# Designing a minibinder for a MarR family regulator from Mumia

Our target is a MarR family transcriptional regulator from Mumia, possibly one domain of it: MENSNGLTASLLVAGHHAARLLESHLSATDLSAGEAVLLTALAPGPLTMSEVMSTLHIRASTATSMVSRLERAEYVYRSSNPEDRRSRLVHLTLSGRRQLEAVGPAFRAVDSLLVSRAGVGAVAGYKRVLEALAESE

We start from this 86-residue minibinder: MSKKEEKKVKRVALEYYGLPLELIDKVSEEHKGEEITVYILKDEEGNVYLFYAEKGIVFFIAEVKNASKEEARKIAEELLEEIISN

This is the structural model for those sequences.
Amino acid sequence: MENSNGLTASLLVAGHHAARLLESHLSATDLSAGEAVLLTALAPGPLTMSEVMSTLHIRASTATSMVSRLERAEYVYRSSNPEDRRSRLVHLTLSGRRQLEAVGPAFRAVDSLLVSRAGVGAVAGYKRVLEALAESE
Amino acid sequence: MSKKEEKKVKRVALEYYGLPLELIDKVSEEHKGEEITVYILKDEEGNVYLFYAEKGIVFFIAEVKNASKEEARKIAEELLEEIISN
């Protein structure tokens, strides 16, 4: 409750709270919330490191560290990019794709809890905040 | 209301939630010049999943166990009204 004051401050702290809540539903895995989001983003196909950064809104050092850890766990691998030799592609392995079997239900559990407690009207209000944030210049 | 949005809802269900779902219905209402839709999807076991969509953003909002299409539509209409009135 101490960080419920101020729209920006509460939003930043809420991100950390949501990550811990998601991770509590991922306790059977070795994934952080950020890693779970990255694996989910890789489901439709490989991403460049630049796309990893933009998708997760993280710095290059954070993206590199995260991808390196996932590669050591054998959940992803990197390859050369035939379309751009300066970049590498990050791919899910079969093992990484299996992790998504735990990640999907974890997202459902957290989202159901939030909607149940806050109501769908609050979800609509939250959506308006996301739109305002995306349109800022 | 676009086919593009319907595809996105099915993709979100599959990729974020691990749910290979079939779209069975939707309810829409225009609010402040924007179309707001609650999509109604079903798994192979008959469980229903409701997704709120507006301007290309998609949120999972409800799971309803063993609901008929008529029951699911009624629930979706009620949720849509709650979304609009807040």

The site is mostly helical. The binder's first helix and a nearby loop meet target Thr40, Pro44, Phe107, Arg108 and Asp111. Its strands and second helix cover the target stretch from Val120 to Glu131, where hydrophobic side chains lie beside Lys127. All the structures and binding effects we discuss are computed, and none is measured.

## Ile57 to Gln and Ile61 to Asn

Mutating binder Ile57 to Gln and Ile61 to Asn is likely detrimental to binding, relative to the starting design. Both sit on the fourth strand, where Ile57 touches target Lys127 and Glu131, and Ile61 touches target Val120. With the amides, no reliable binding mode emerges. Losing hydrophobic surface may be the cause, but we can't say which position matters.

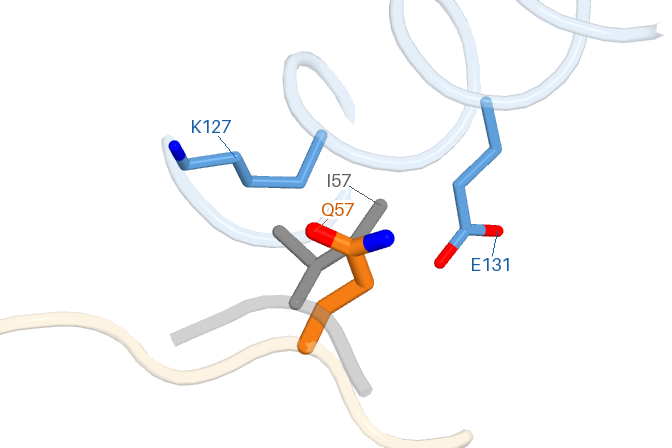
Ile57 to Gln beside target Lys127 and Glu131, with the old side chain gray, the new one orange and target residues blue. Each close-up shows one of several predicted models, with close polar atoms joined by dashes; some don't hold up in repeat predictions, and the text doesn't count them.

## Leu19 to Trp and Phe59 to Arg

Incorporating Leu19 to Trp and Phe59 to Arg is predicted to reduce affinity sharply. Loop residue Leu19 rests against target Arg108, while Phe59, on the fourth strand, contacts target Val123, Tyr126, Lys127 and Leu130. The variant's placement is uncertain. Arginine would bring positive charge to a largely hydrophobic patch beside a lysine, and tryptophan may crowd the loop; either could be responsible.

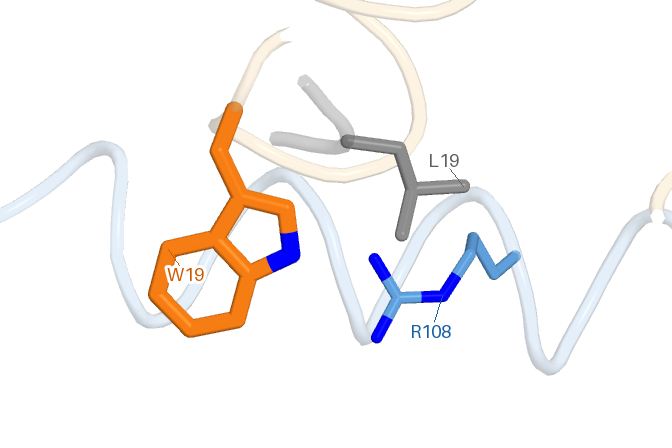
Leu19 to Trp near target Arg108, with the variant laid onto the earlier design's pose.

## Glu15 to Asn and Ile57 to Leu

The computed binding call for Glu15 to Asn with Ile57 to Leu is a gain. In the first helix, Glu15 touches target Pro44, and Asn15 reaches Ala43 as well. Leu57 keeps target Lys127 but lets go of Glu131. A shorter, neutral side chain may suit the nonpolar alanine and proline, though the mutations arrive together. We carry both forward in the best design so far.

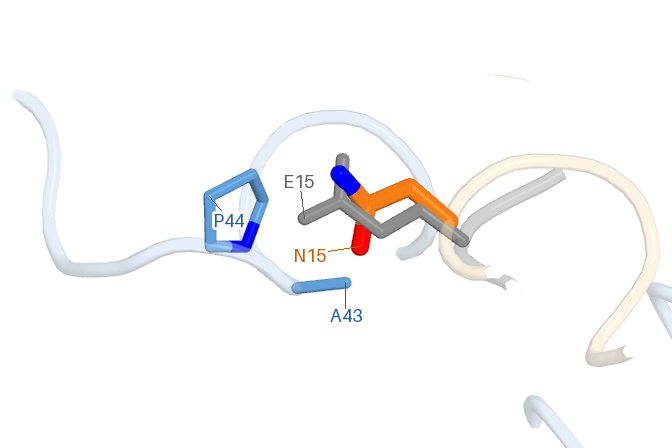
Glu15 to Asn beside target Ala43 and Pro44.

## Asn86 to Gln

Asn86 to Gln is likely neutral for binding, relative to the best design so far. This is the binder's last residue, and either amide lies against target Gly121. An extra methylene at the chain's end seems to offer little, so we keep Asn86.

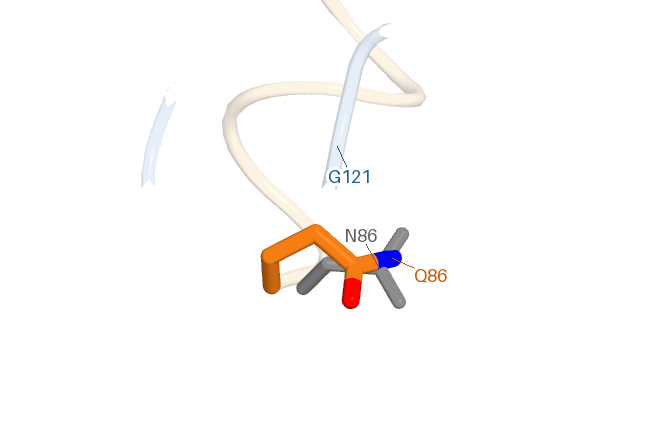
Asn86 to Gln near target Gly121.

## Glu54 to Tyr

Incorporating Glu54 to Tyr is expected to reduce affinity. Glu54, on the third strand, forms a salt bridge with target Lys127, whereas tyrosine makes no lasting target contact. Binder Tyr52 also loses target Val123, and binder Phe59 loses Tyr126. The bulky ring apparently unsettles its neighbors without compensating for the lost interaction. Glu54 stays.

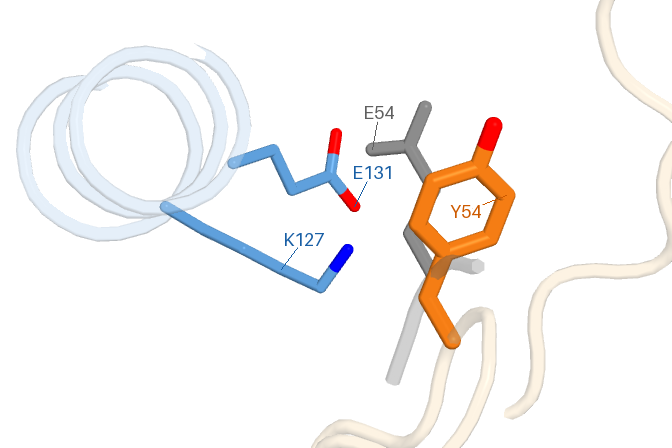
Glu54 to Tyr near target Lys127 and Glu131.

## Tyr16 to Thr

For Tyr16 to Thr, the predicted binding call is a gain. In the best design so far, this first-helix tyrosine touches target Thr40 and Phe107; threonine touches only Phe107. Contacts alone don't explain the improvement, though a compact side chain may fit more easily here. We carry Thr16 forward.

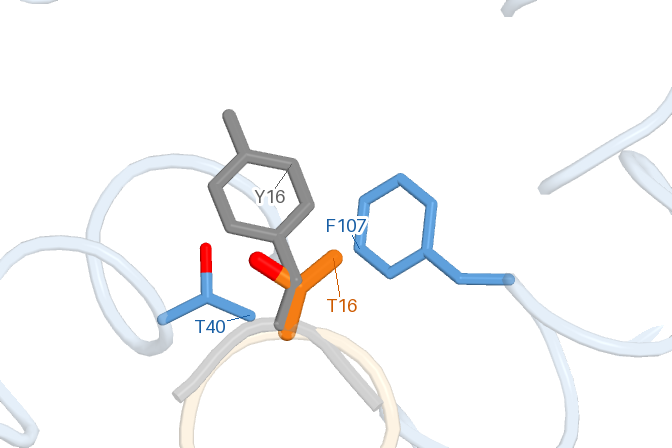
Tyr16 to Thr beside target Thr40 and Phe107.

## Asn86 to Gln, with Thr16 present

In this new background, Asn86 to Gln is likely neutral for binding. Asn86 now makes a backbone hydrogen bond with target Arg128 as well as touching Gly121. Gln86 retains only the Gly121 contact, which suggests the hydrogen bond contributes little. We keep asparagine.

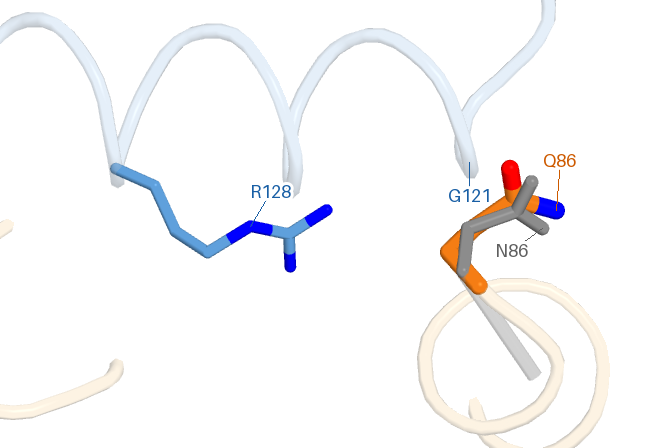
Asn86 to Gln near target Gly121 and Arg128.

## Leu19 to Gly and Glu82 to Leu

Incorporating Leu19 to Gly and Glu82 to Leu is predicted to reduce affinity greatly. Leu19 lies against target Arg108, and Glu82, in the second helix, against target Val120. After the changes, the binder has no dependable position on the target. Glycine removes a side chain and may loosen the loop, but we can't separate that from the effect of Leu82. We keep neither.

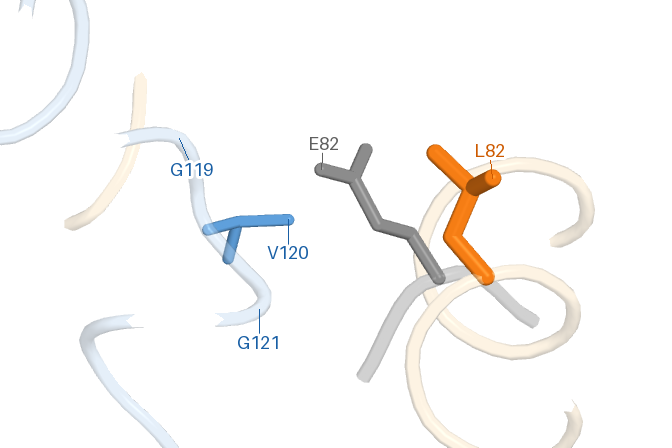
Glu82 to Leu near target Gly119, Val120 and Gly121, with the variant laid onto the earlier design's pose.

## Glu54 to Ser

The modelled binding call for Glu54 to Ser is a gain. Serine gives up the salt bridge but, unlike tyrosine, still touches target Lys127. Binder Glu34, on the second strand, now pairs with that lysine, although it also comes near the like-charged target Glu131. Perhaps a small residue at 54 makes room for another acidic partner. Ser54 joins the best design so far.

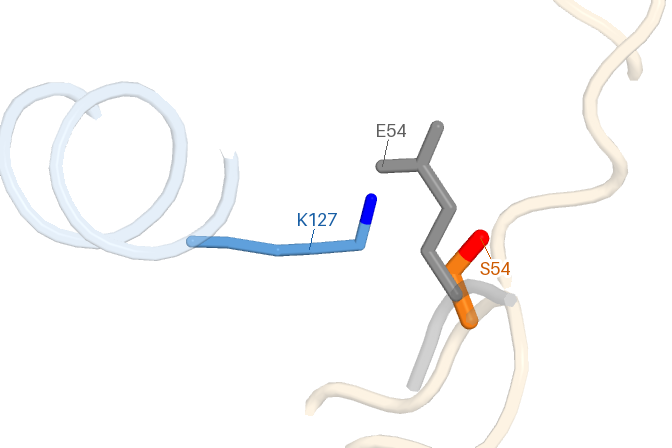
Glu54 to Ser beside target Lys127.

## Ile83 to Phe

Ile83 to Phe is likely very detrimental to binding, relative to the best design so far. From the second helix, Ile83 contacts target Val120, and phenylalanine extends to Val123 and Ala124. But look at the binder neighbors: Tyr52 loses those same residues, and Ile61 loses Val120. The ring seems to displace packing that was already in place, so we retain Ile83.

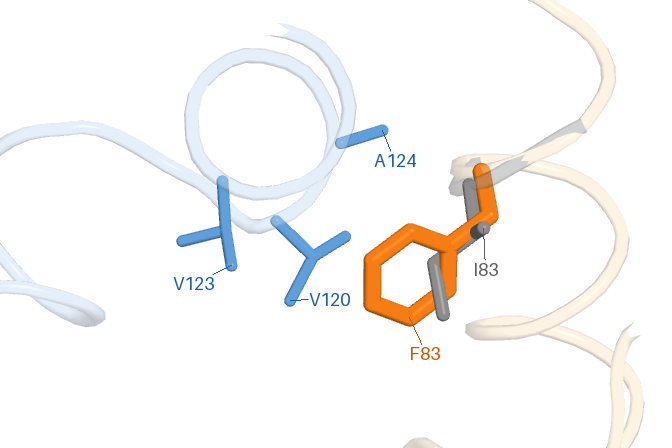
Ile83 to Phe beside target Val120, Val123 and Ala124.

## Glu22 to Lys and Leu79 to Phe

Incorporating Glu22 to Lys and Leu79 to Phe is not expected to alter affinity appreciably. Position 22, on the first strand, has no persistent target contact either way. In the second helix, Phe79 meets target Val120 just as leucine does, and binder Ile61 picks up target Val115. There seems to be room for a ring here, but we see no advantage and adopt neither mutation.

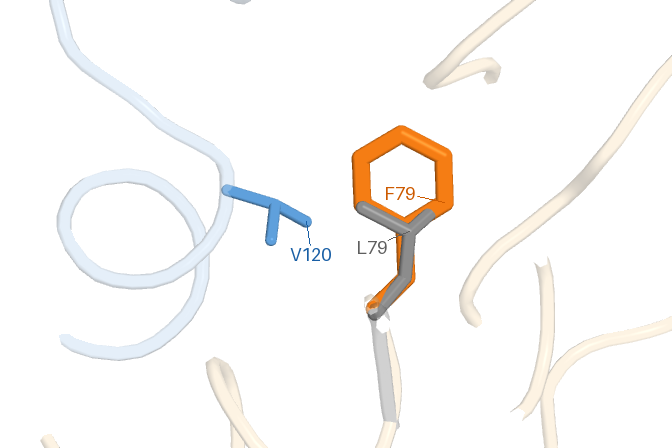
Leu79 to Phe beside target Val120.

## Glu22 to Lys

The predicted binding call for Glu22 to Lys alone is essentially no change. Neither side chain engages the target steadily, which probably explains why reversing the charge matters so little. This also suggests that Phe79 is roughly neutral in the previous design. Glu22 stays.

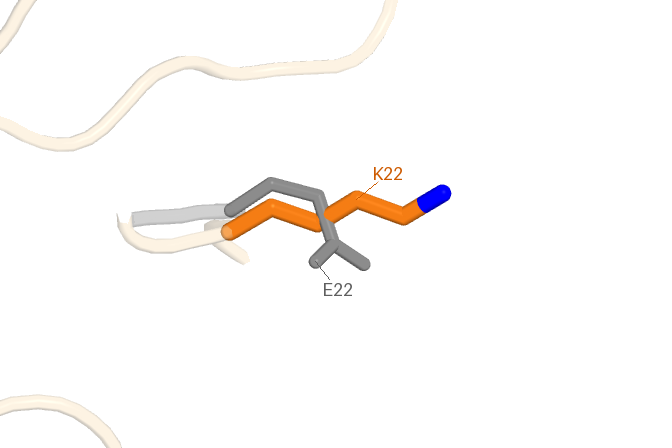
Glu22 to Lys, with no target residue close enough to be drawn.

## Leu57 to Lys and Ile61 to Phe

Relative to the best design so far, Leu57 to Lys with Ile61 to Phe is likely detrimental to binding. Lys57 still touches target Lys127, now setting like charges together. Phe61 keeps target Val120 and adds Val123, while binder Ile83 gains Ala124. However, binder Tyr52 loses Val123, Phe59 loses Leu130, and Asn86 loses its hydrogen bond to Arg128. Repulsion, crowding or both could be at work, and we keep neither mutation.

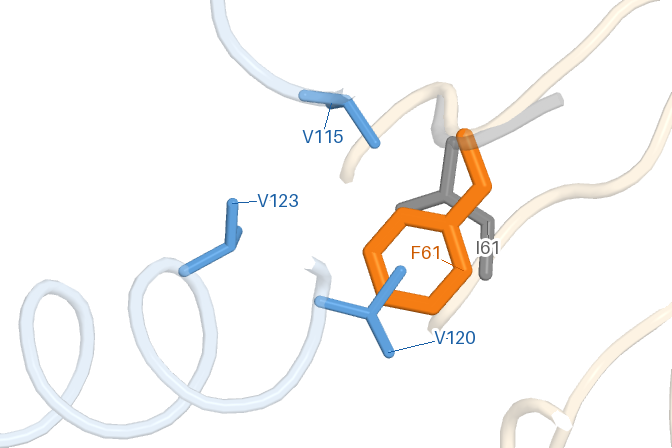
Ile61 to Phe near target Val115, Val120 and Val123.

## Phe59 to Leu and Ile61 to Val

Incorporating Phe59 to Leu and Ile61 to Val is predicted to reduce affinity substantially. Val61 still touches target Val120, but Leu59 holds only Lys127, giving up Val123, Tyr126 and Leu130. Binder Tyr52 loses Val123 too, and a new hydrogen bond from Ser54 to Lys127 doesn't make up the difference. The contacts point toward the missing ring, although valine may contribute. We drop both.

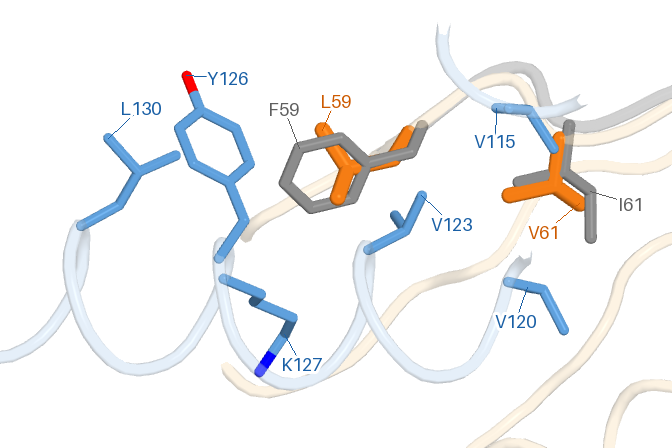
Phe59 to Leu and Ile61 to Val near target Val115, Val120, Val123, Tyr126, Lys127 and Leu130.

## Phe59 to Gly

The computed binding call for Phe59 to Gly is a large loss. Glycine only grazes target Lys127, leaving the ring's hydrophobic patch behind. Binder Glu34 loses its salt bridge, and Tyr52 loses target Val123. Binder Leu57 gains target Glu131, and Val58 makes a backbone hydrogen bond with Lys127, but these appear to be poor substitutes. This mutation isolates position 59, supporting Phe59 as an anchor, and we keep the ring.

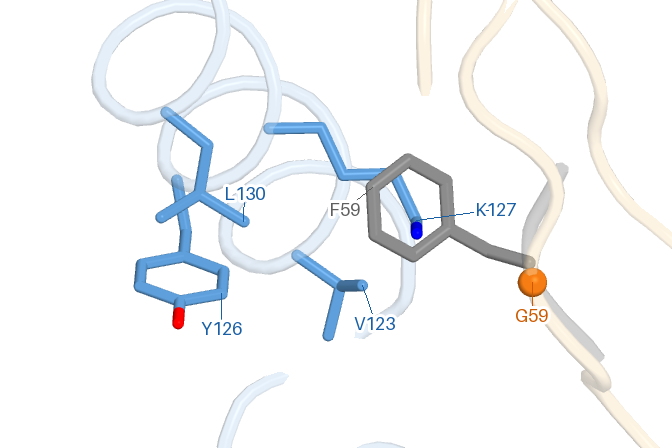
Phe59 to Gly near target Val123, Tyr126, Lys127 and Leu130.

## Leu57 to Ile

Leu57 to Ile is likely neutral for binding, relative to the best design so far. Isoleucine keeps target Lys127 and regains Glu131, while binder Tyr52 loses Ala124 and Asn86 loses its bond to Arg128. The isomers look interchangeable, hinting that Asn15 drives the earlier paired gain, although the background has since changed. Leu57 stays.

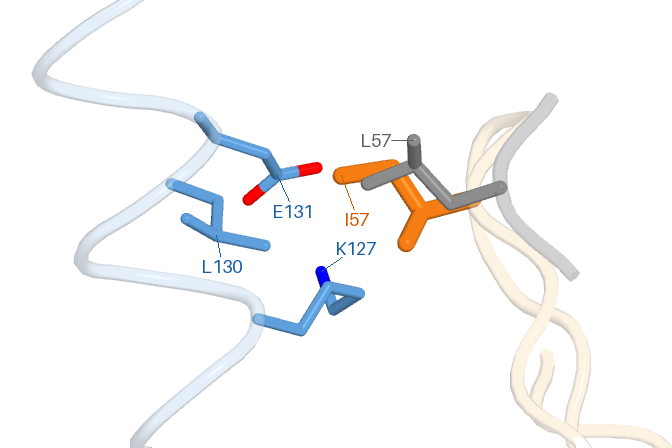
Leu57 to Ile near target Lys127, Leu130 and Glu131.

## What this target wants from a binder

The best design overall carries Glu15 to Asn, Tyr16 to Thr, Glu54 to Ser and Ile57 to Leu. It is predicted to bind far better than the start, with a confidently modelled interface.

Here is its sequence: MSKKEEKKVKRVALNTYGLPLELIDKVSEEHKGEEITVYILKDEEGNVYLFYASKGLVFFIAEVKNASKEEARKIAEELLEEIISN

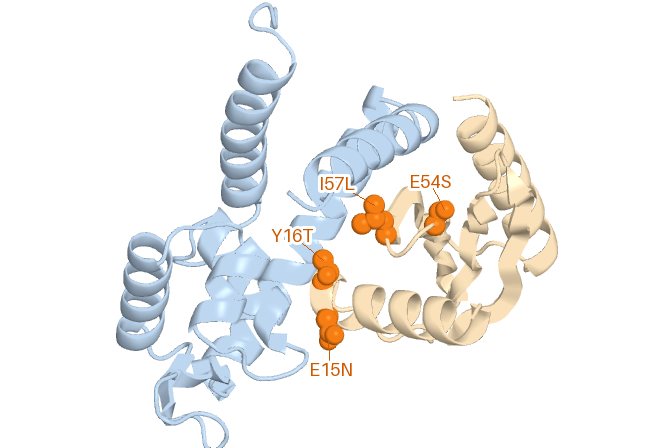
The whole final complex, with the target pale blue, the binder pale orange and side chains that differ from the start as orange spheres.

So what do the predictions favor? At the center, they favor binder Phe59 against target Val123, Tyr126, Lys127 and Leu130, with Tyr52 alongside. Around target Val120, they favor aliphatic Ile61 and Ile83, while position 79 appears to accept leucine or phenylalanine. Near target Lys127, they favor a small serine at 54, leucine or isoleucine at 57, and Glu34 as the charged partner.

At the other end, they favor compact Asn15 and Thr16 against target Ala43, Pro44 and Phe107. Binder Tyr17 hydrogen-bonds with target Arg108 and Asp111, and Leu19 and Phe60 touch Arg108, though none of these is tested alone.

The predictions argue against shrinking Phe59 or putting a bulky ring at 54 or 83. Paired mutations also urge caution with polar or basic residues at 57, 59 and 61, and with replacing Leu19. Above all, they disfavor new contacts that push binder Tyr52 off target Val123, a loss that recurs among designs predicted to bind more weakly.